# Side-chain changes in a minibinder against an actinomycete cupin protein

Proline rings, aromatic side chains and exposed peptide backbone make up much of this site on a cupin domain-containing protein from Actinomycetes. A binder must cover the nonpolar surfaces without depriving the backbone of hydrogen-bond partners. Here a 65-residue minibinder approaches the site with two helices. All structures and outcomes are computed predictions, and none has been measured.

Target sequence: MSIPPEAAAHDLAPHPEGGWYRRTWTSPVVVDTPRGARPSATAILYLLDGVSARHRVASAEVWLWHSGSPVELTVDDVPVVLDAARPQQVVGAGVWQSARLLGPEPALVSCVVSPGFDFADFEMA

Starting binder sequence: QLTPAEDTAKDDREFLKFLARFIKKLQRELPYAPSPRATQAKIDRLQRVYAFHHKQLMAFIKANQ

A model of the two together, with the target as the first chain:
Amino acid sequence: MSIPPEAAAHDLAPHPEGGWYRRTWTSPVVVDTPRGARPSATAILYLLDGVSARHRVASAEVWLWHSGSPVELTVDDVPVVLDAARPQQVVGAGVWQSARLLGPEPALVSCVVSPGFDFADFEMA
Amino acid sequence: QLTPAEDTAKDDREFLKFLARFIKKLQRELPYAPSPRATQAKIDRLQRVYAFHHKQLMAFIKANQ
């Protein structure tokens, strides 16, 4: 598996949905959820170099676009474009999402999940 | 409170468990998949993702002994 230079520069690892990521923050505040205790929030740095496959998380997620090509984020079959003019989008809890690049340069984003991300809450199509 | 190093190791172990379960689920579903070739490609990619993270975890553990 070939690591893009931008992923190597940020010490990122491959994500099962596609792209490359690293957990950058786990909130020390713990909250109870119907699925168990979770951090109140988690954040990752995420490099999209192709497609983020269709998936969902039981918690809400915020995409925060930083640089690179625009990203088409599809939220429950409705596409929105993330770029410098519109860098943020919330995906509601349990909502199916996917993403793709709209240009040749990998896109660097952050994803913040609240309550915090746990793979027990993660589902791929 | 876990240090960043301890937090990383814990997250990687839980992630590898998730990957193993998900790969196993896809392998069980493969005979019934609408596109077995696409499902097999997903399995192959996830096995490479697993191998990457497993290698990183082993190197990390060795470096932090």

Each trial alters the baseline, meaning the best design so far, and is compared with it. Changes are always made in the binder.

## The contacts around target P16 and F119

Trial 1 changes F to E at position 18, after which the predicted affinity is lower. In the first helix, binder F18 lies against target P16, F119 and F122, whereas glutamate reaches only F119. A charged group probably suits this nonpolar patch poorly, and the baseline stands.

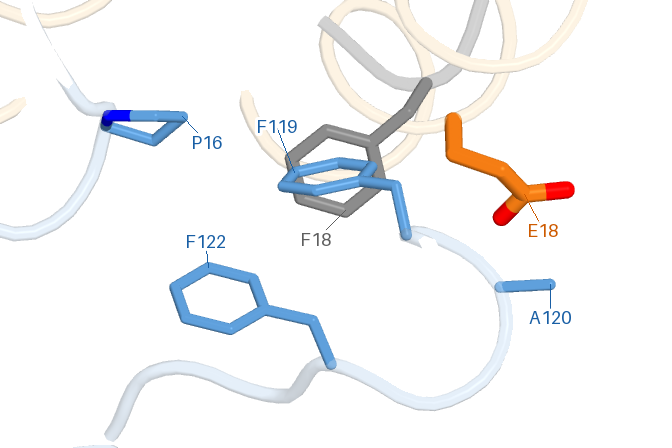
F to E at position 18, with the old side chain in gray, the new one in orange, and target P16, F119, A120 and F122 in blue. Each close-up shows one of several predicted models, with close polar atoms joined by dashes; a bond that most other predictions lack is treated as absent in the text.

Trial 2 changes L to F at position 46, and affinity is estimated to be far below the baseline's. Binder L46 rests on target P16 from the second helix. With phenylalanine the binder cannot be placed reliably, so crowding by the ring is only a possible explanation. Leucine stays.

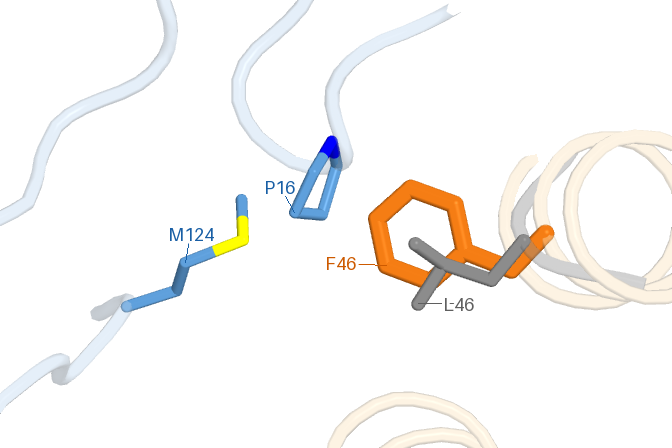
L to F at position 46, with target P16 and M124.

In trial 3, F to L at position 18 with L to Y at position 46 appears highly detrimental to predicted binding. Both original residues touch target P16, and the variant has no dependable bound arrangement. An aromatic ring at position 46 is again suspect, although the effects cannot be separated. Neither change is kept.

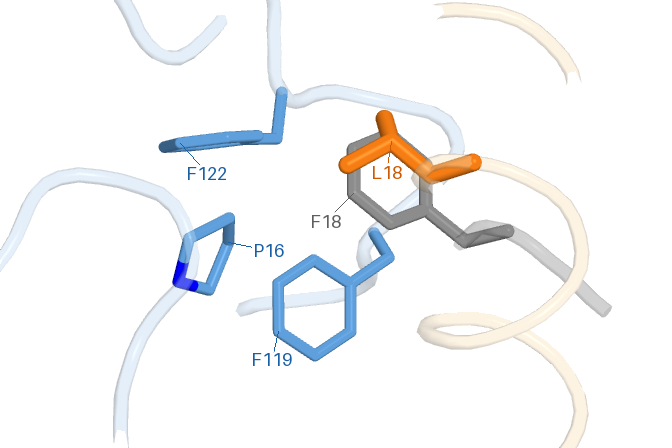
F to L at position 18, with target P16, F119 and F122.

Trial 4 combines E to A at position 14 with F to W at position 18, and the variant is expected to gain considerable affinity. Position 14 has no persistent contact before or after. Binder W18 still covers target P16, F119 and F122 and adds a hydrogen bond to the F119 backbone, while binder L19 leaves target P16. The larger ring and its NH donor offer a plausible explanation, but the alanine may also contribute. Both changes enter the baseline.

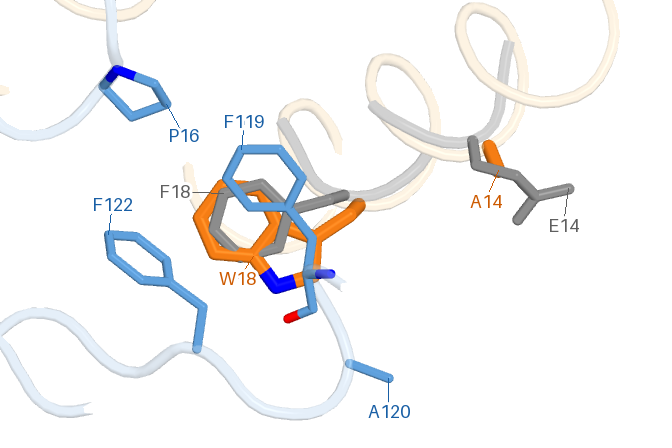
F to W at position 18 and E to A at position 14, with target P16, F119, A120 and F122.

Trial 5 changes F to W at position 15 and H to M at position 53, and the predicted effect on affinity is strongly detrimental. Binder W15 retains target P16 and F119, adds H15, Y21, F117 and F122, and hydrogen-bonds to Y21. However, binder M53 only grazes the surface where histidine met target P14 and Y21 and hydrogen-bonded to the P14 backbone. Binder W18 also loses its backbone bond. These losses may outweigh the wider coverage, and the pair is dropped.

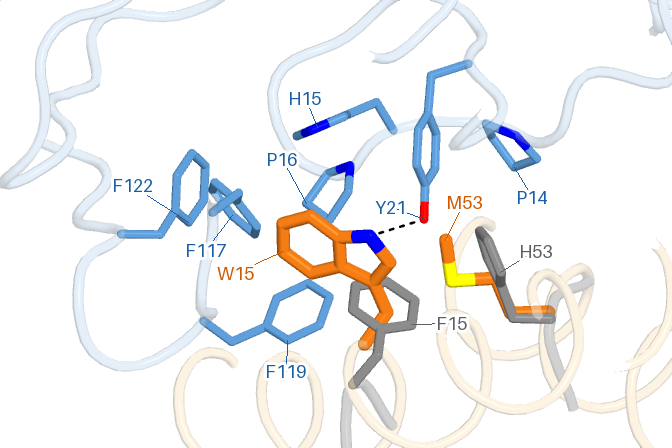
F to W at position 15 and H to M at position 53, with target P14, H15, P16, Y21, F117, F119 and F122.

After trial 6 changes L to P at position 46, the modelled affinity is lower. The leucine's contact with target P16 disappears, and binder R45 trades its hydrogen bond to the target P16 backbone for one to G19. Proline is shorter and lacks a backbone NH, so it may both leave a gap and strain the helix. The baseline keeps leucine.

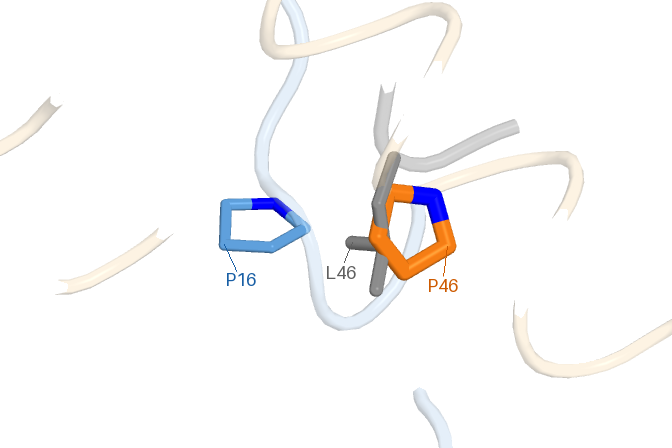
L to P at position 46, with target P16.

## The target's C-terminal segment

Trial 7 changes K to L at position 42, with an estimated affinity close to the baseline's. The lysine hydrogen-bonds to the backbone of target A125, while leucine merely brushes M124. That bond seems to contribute little, and the change is not adopted.

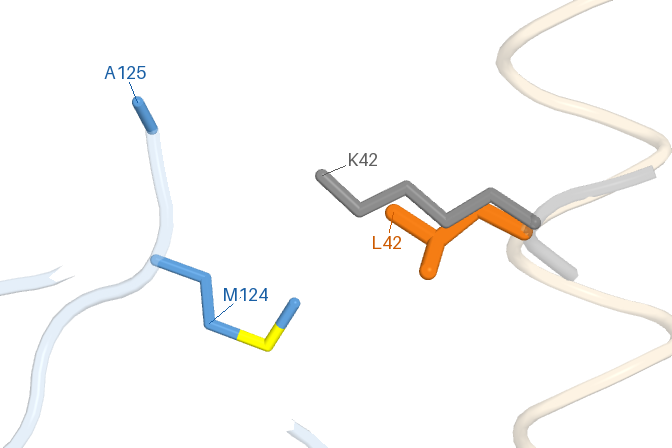
K to L at position 42, with target M124 and A125.

In trial 8, W to F at position 18 with L to V at position 19 appears detrimental to computed binding. Binder F18 covers target P16, F119, F122 and M124, and binder V19 gains a contact with target P16. However, the hydrogen bonds from binder positions 18 and 42 are lost. The result is consistent with a preference for tryptophan without isolating it, and both changes are set aside.

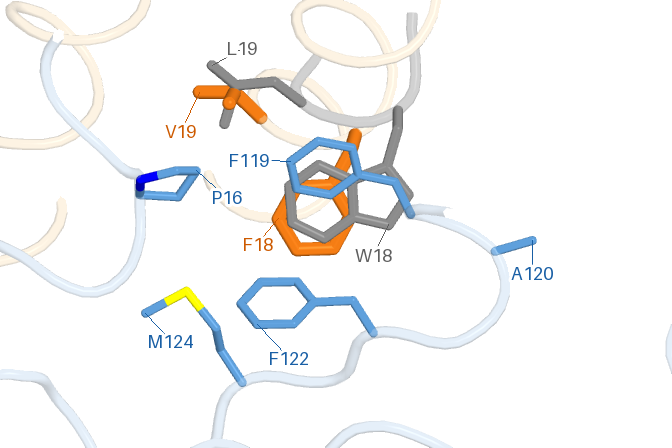
W to F at position 18 and L to V at position 19, with target P16, F119, F122 and M124.

Trial 9 changes W to I at position 18 alone, and the variant is predicted to lose affinity. Isoleucine touches target F119 and A120 but gives up P16, F122 and the backbone hydrogen bond. A small branched side chain apparently cannot span the patch, so tryptophan remains.

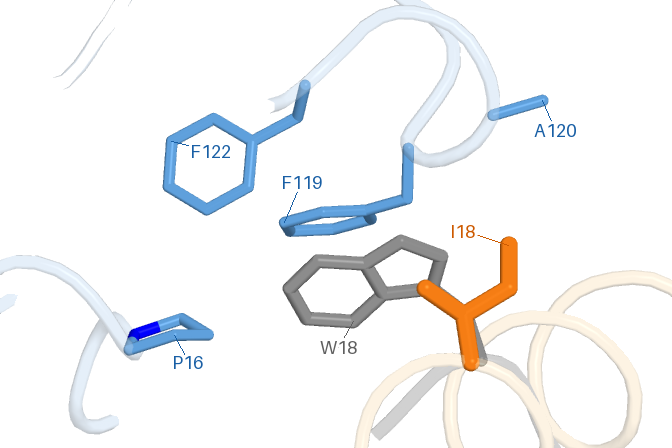
W to I at position 18, with target P16, F119, A120 and F122.

## The target's N-terminal segment

Trial 10 changes R to G at position 48, with essentially no effect on affinity expected. Both residues only skim target M1, suggesting that the arginine has little to lose at this edge. The baseline is unchanged.

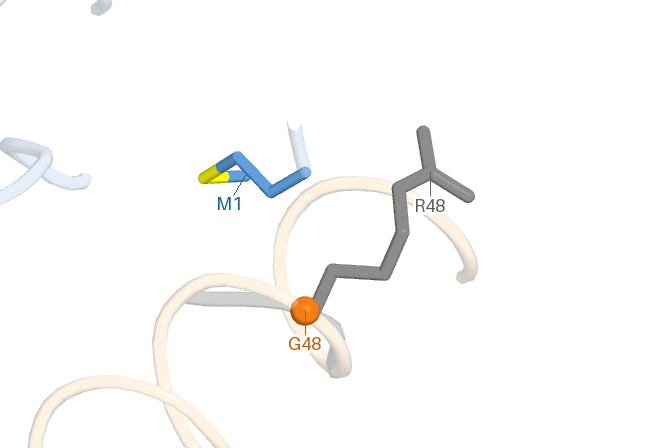
R to G at position 48, with target M1.

After trial 11 changes R to F at position 48 and V to R at position 49, the predicted affinity is much lower. Binder F48 settles on target M1, while binder R49 keeps the valine's contact with target P14, adds P16 and hydrogen-bonds to the H15 backbone. Yet the binder shifts, and its W18 and R45 lose their bonds to the target backbone. Accommodating the long arginine may displace the helices. Neither change is retained.

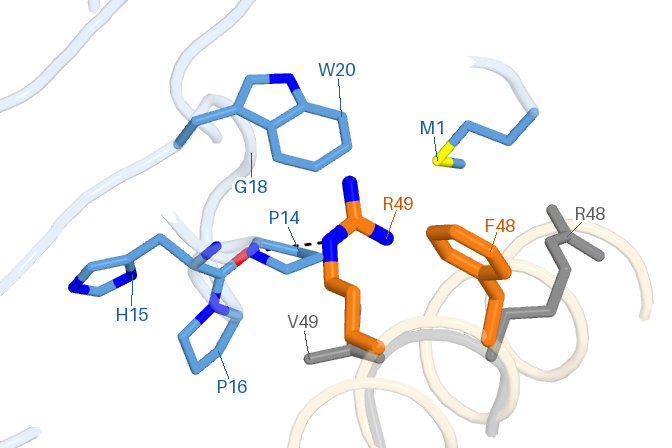
V to R at position 49 and R to F at position 48, with target M1, P14, H15 and P16.

Trial 12 changes D to Q at position 7 and R to Y at position 45, and affinity is estimated to exceed the baseline's. Neither residue at position 7 makes a lasting contact. Of the arginine's hydrogen bonds to the backbone of target H15 and P16, tyrosine keeps the first, and it also lies against target M1, P16 and G18. This mix of ring contact and hydrogen bonding may explain the gain, though neither change is tested alone. Both carry forward.

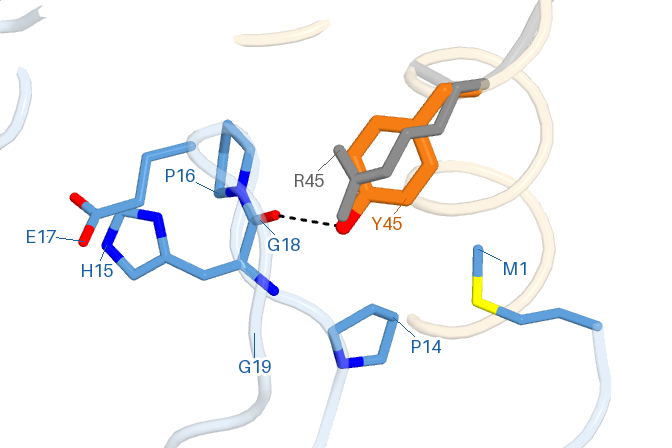
R to Y at position 45, with target M1, H15, P16 and G18.

In trial 13, Y to N at position 45 with F to V at position 52 appears severely detrimental to modelled binding. Binder N45 sustains none of the tyrosine's contacts. Binder F52 covers target I3, A13, P14 and W20, but valine reaches only P14. Shortening both side chains probably uncovers too much surface, and both rings stay.

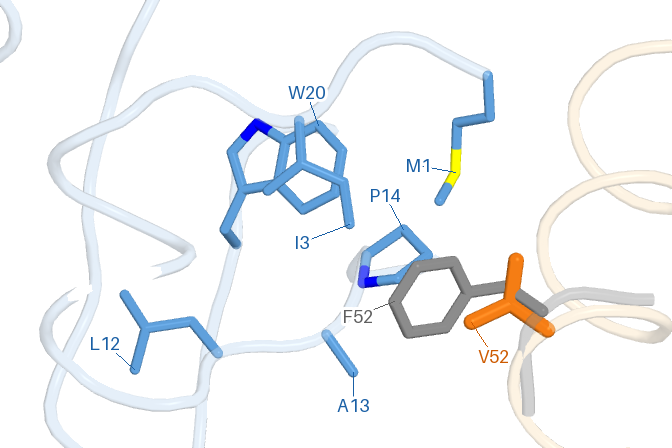
F to V at position 52, with target I3, A13, P14 and W20.

## The surface around target P14 and Y21

Trial 14 changes F to M at position 15, and the variant is expected to gain affinity. Methionine keeps target P16 and F119 and adds Y21, perhaps because its flexible chain fits more readily than a ring. Binder Q7 now touches target R23, binder D11 forms a salt bridge with that arginine, and binder A14 meets target F119. The change joins the baseline despite the loss of hydrogen bonds to the backbone of target F119 and A125.

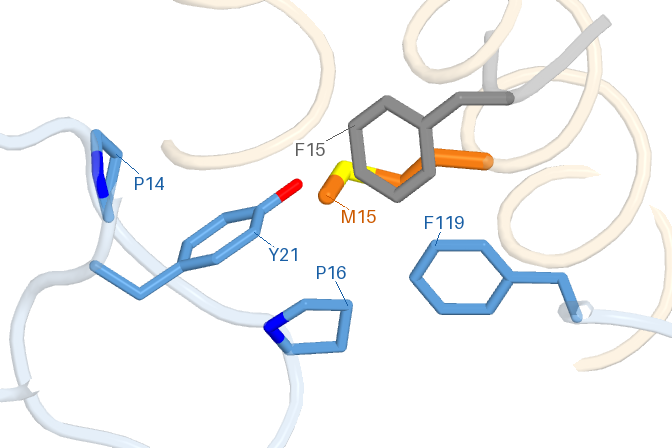
F to M at position 15, with target P14, P16, Y21 and F119.

Trial 15 changes F to H at position 52, and the predicted effect on affinity is negligible. Histidine loses target A13 but retains P14, suggesting that a smaller, more polar ring can serve here. The baseline keeps phenylalanine.

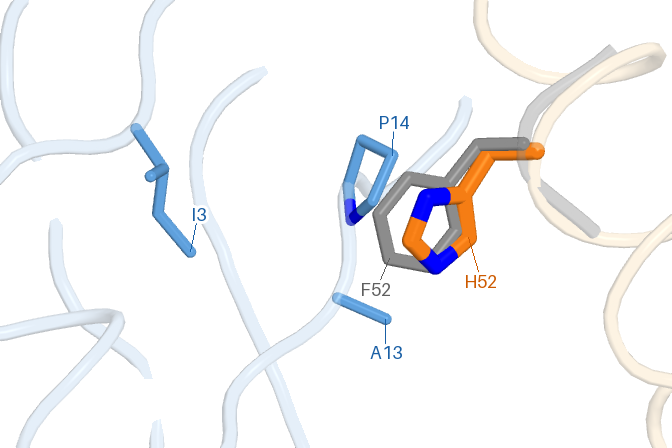
F to H at position 52, with target I3, A13 and P14.

After trial 16 changes A to V at position 14 and V to Y at position 49, the computed affinity is far lower. In the baseline, binder A14 touches target F119, and binder V49 sits against target P14, H15 and P16. Larger residues may crowd these spots, but the variant's placement is too uncertain for contacts to show a cause. Both changes are discarded.

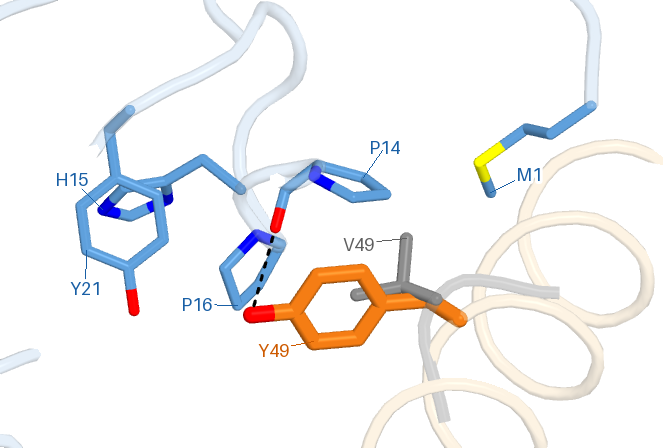
V to Y at position 49, with target M1, P14, H15, P16 and Y21.

## The interface as a whole

The best design is the trial 14 variant, predicted to bind far better than the start. It differs from the start by binder Q7, A14, M15, W18 and Y45.

Final binder sequence: QLTPAEQTAKDDRAMLKWLARFIKKLQRELPYAPSPRATQAKIDYLQRVYAFHHKQLMAFIKANQ

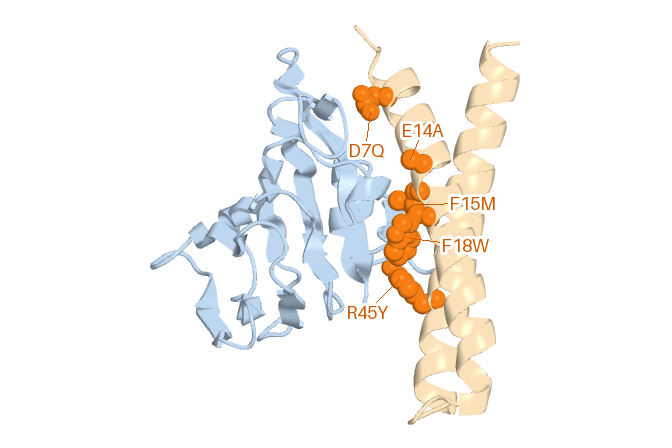
The final complex, with the target in pale blue, the binder in pale orange and the side chains that differ from the start as orange spheres.

The predictions favor a binder that surrounds target P16 with well-fitted nonpolar groups while hydrogen-bonding to exposed backbone. On the first helix, they favor flexible methionine at position 15 and a broad aromatic at position 18, where tryptophan spans target P16, F119, F122 and M124 and, in the final design, bonds to the F122 backbone. On the second, they favor tyrosine at 45, leucine at 46, compact valine at 49, a ring at 52 and a hydrogen-bonding histidine at 53, although much of this evidence comes from paired changes. Binder positions 42 and 48 tolerate the single changes tried.

The predictions disfavor glutamate or isoleucine at binder position 18 and an aromatic or proline at 46. Paired changes also caution against bulky residues at 49, shortening both 45 and 52, and combining tryptophan at 15 with methionine at 53. Extra contacts at one position are no assurance of better predicted binding when interactions elsewhere are lost.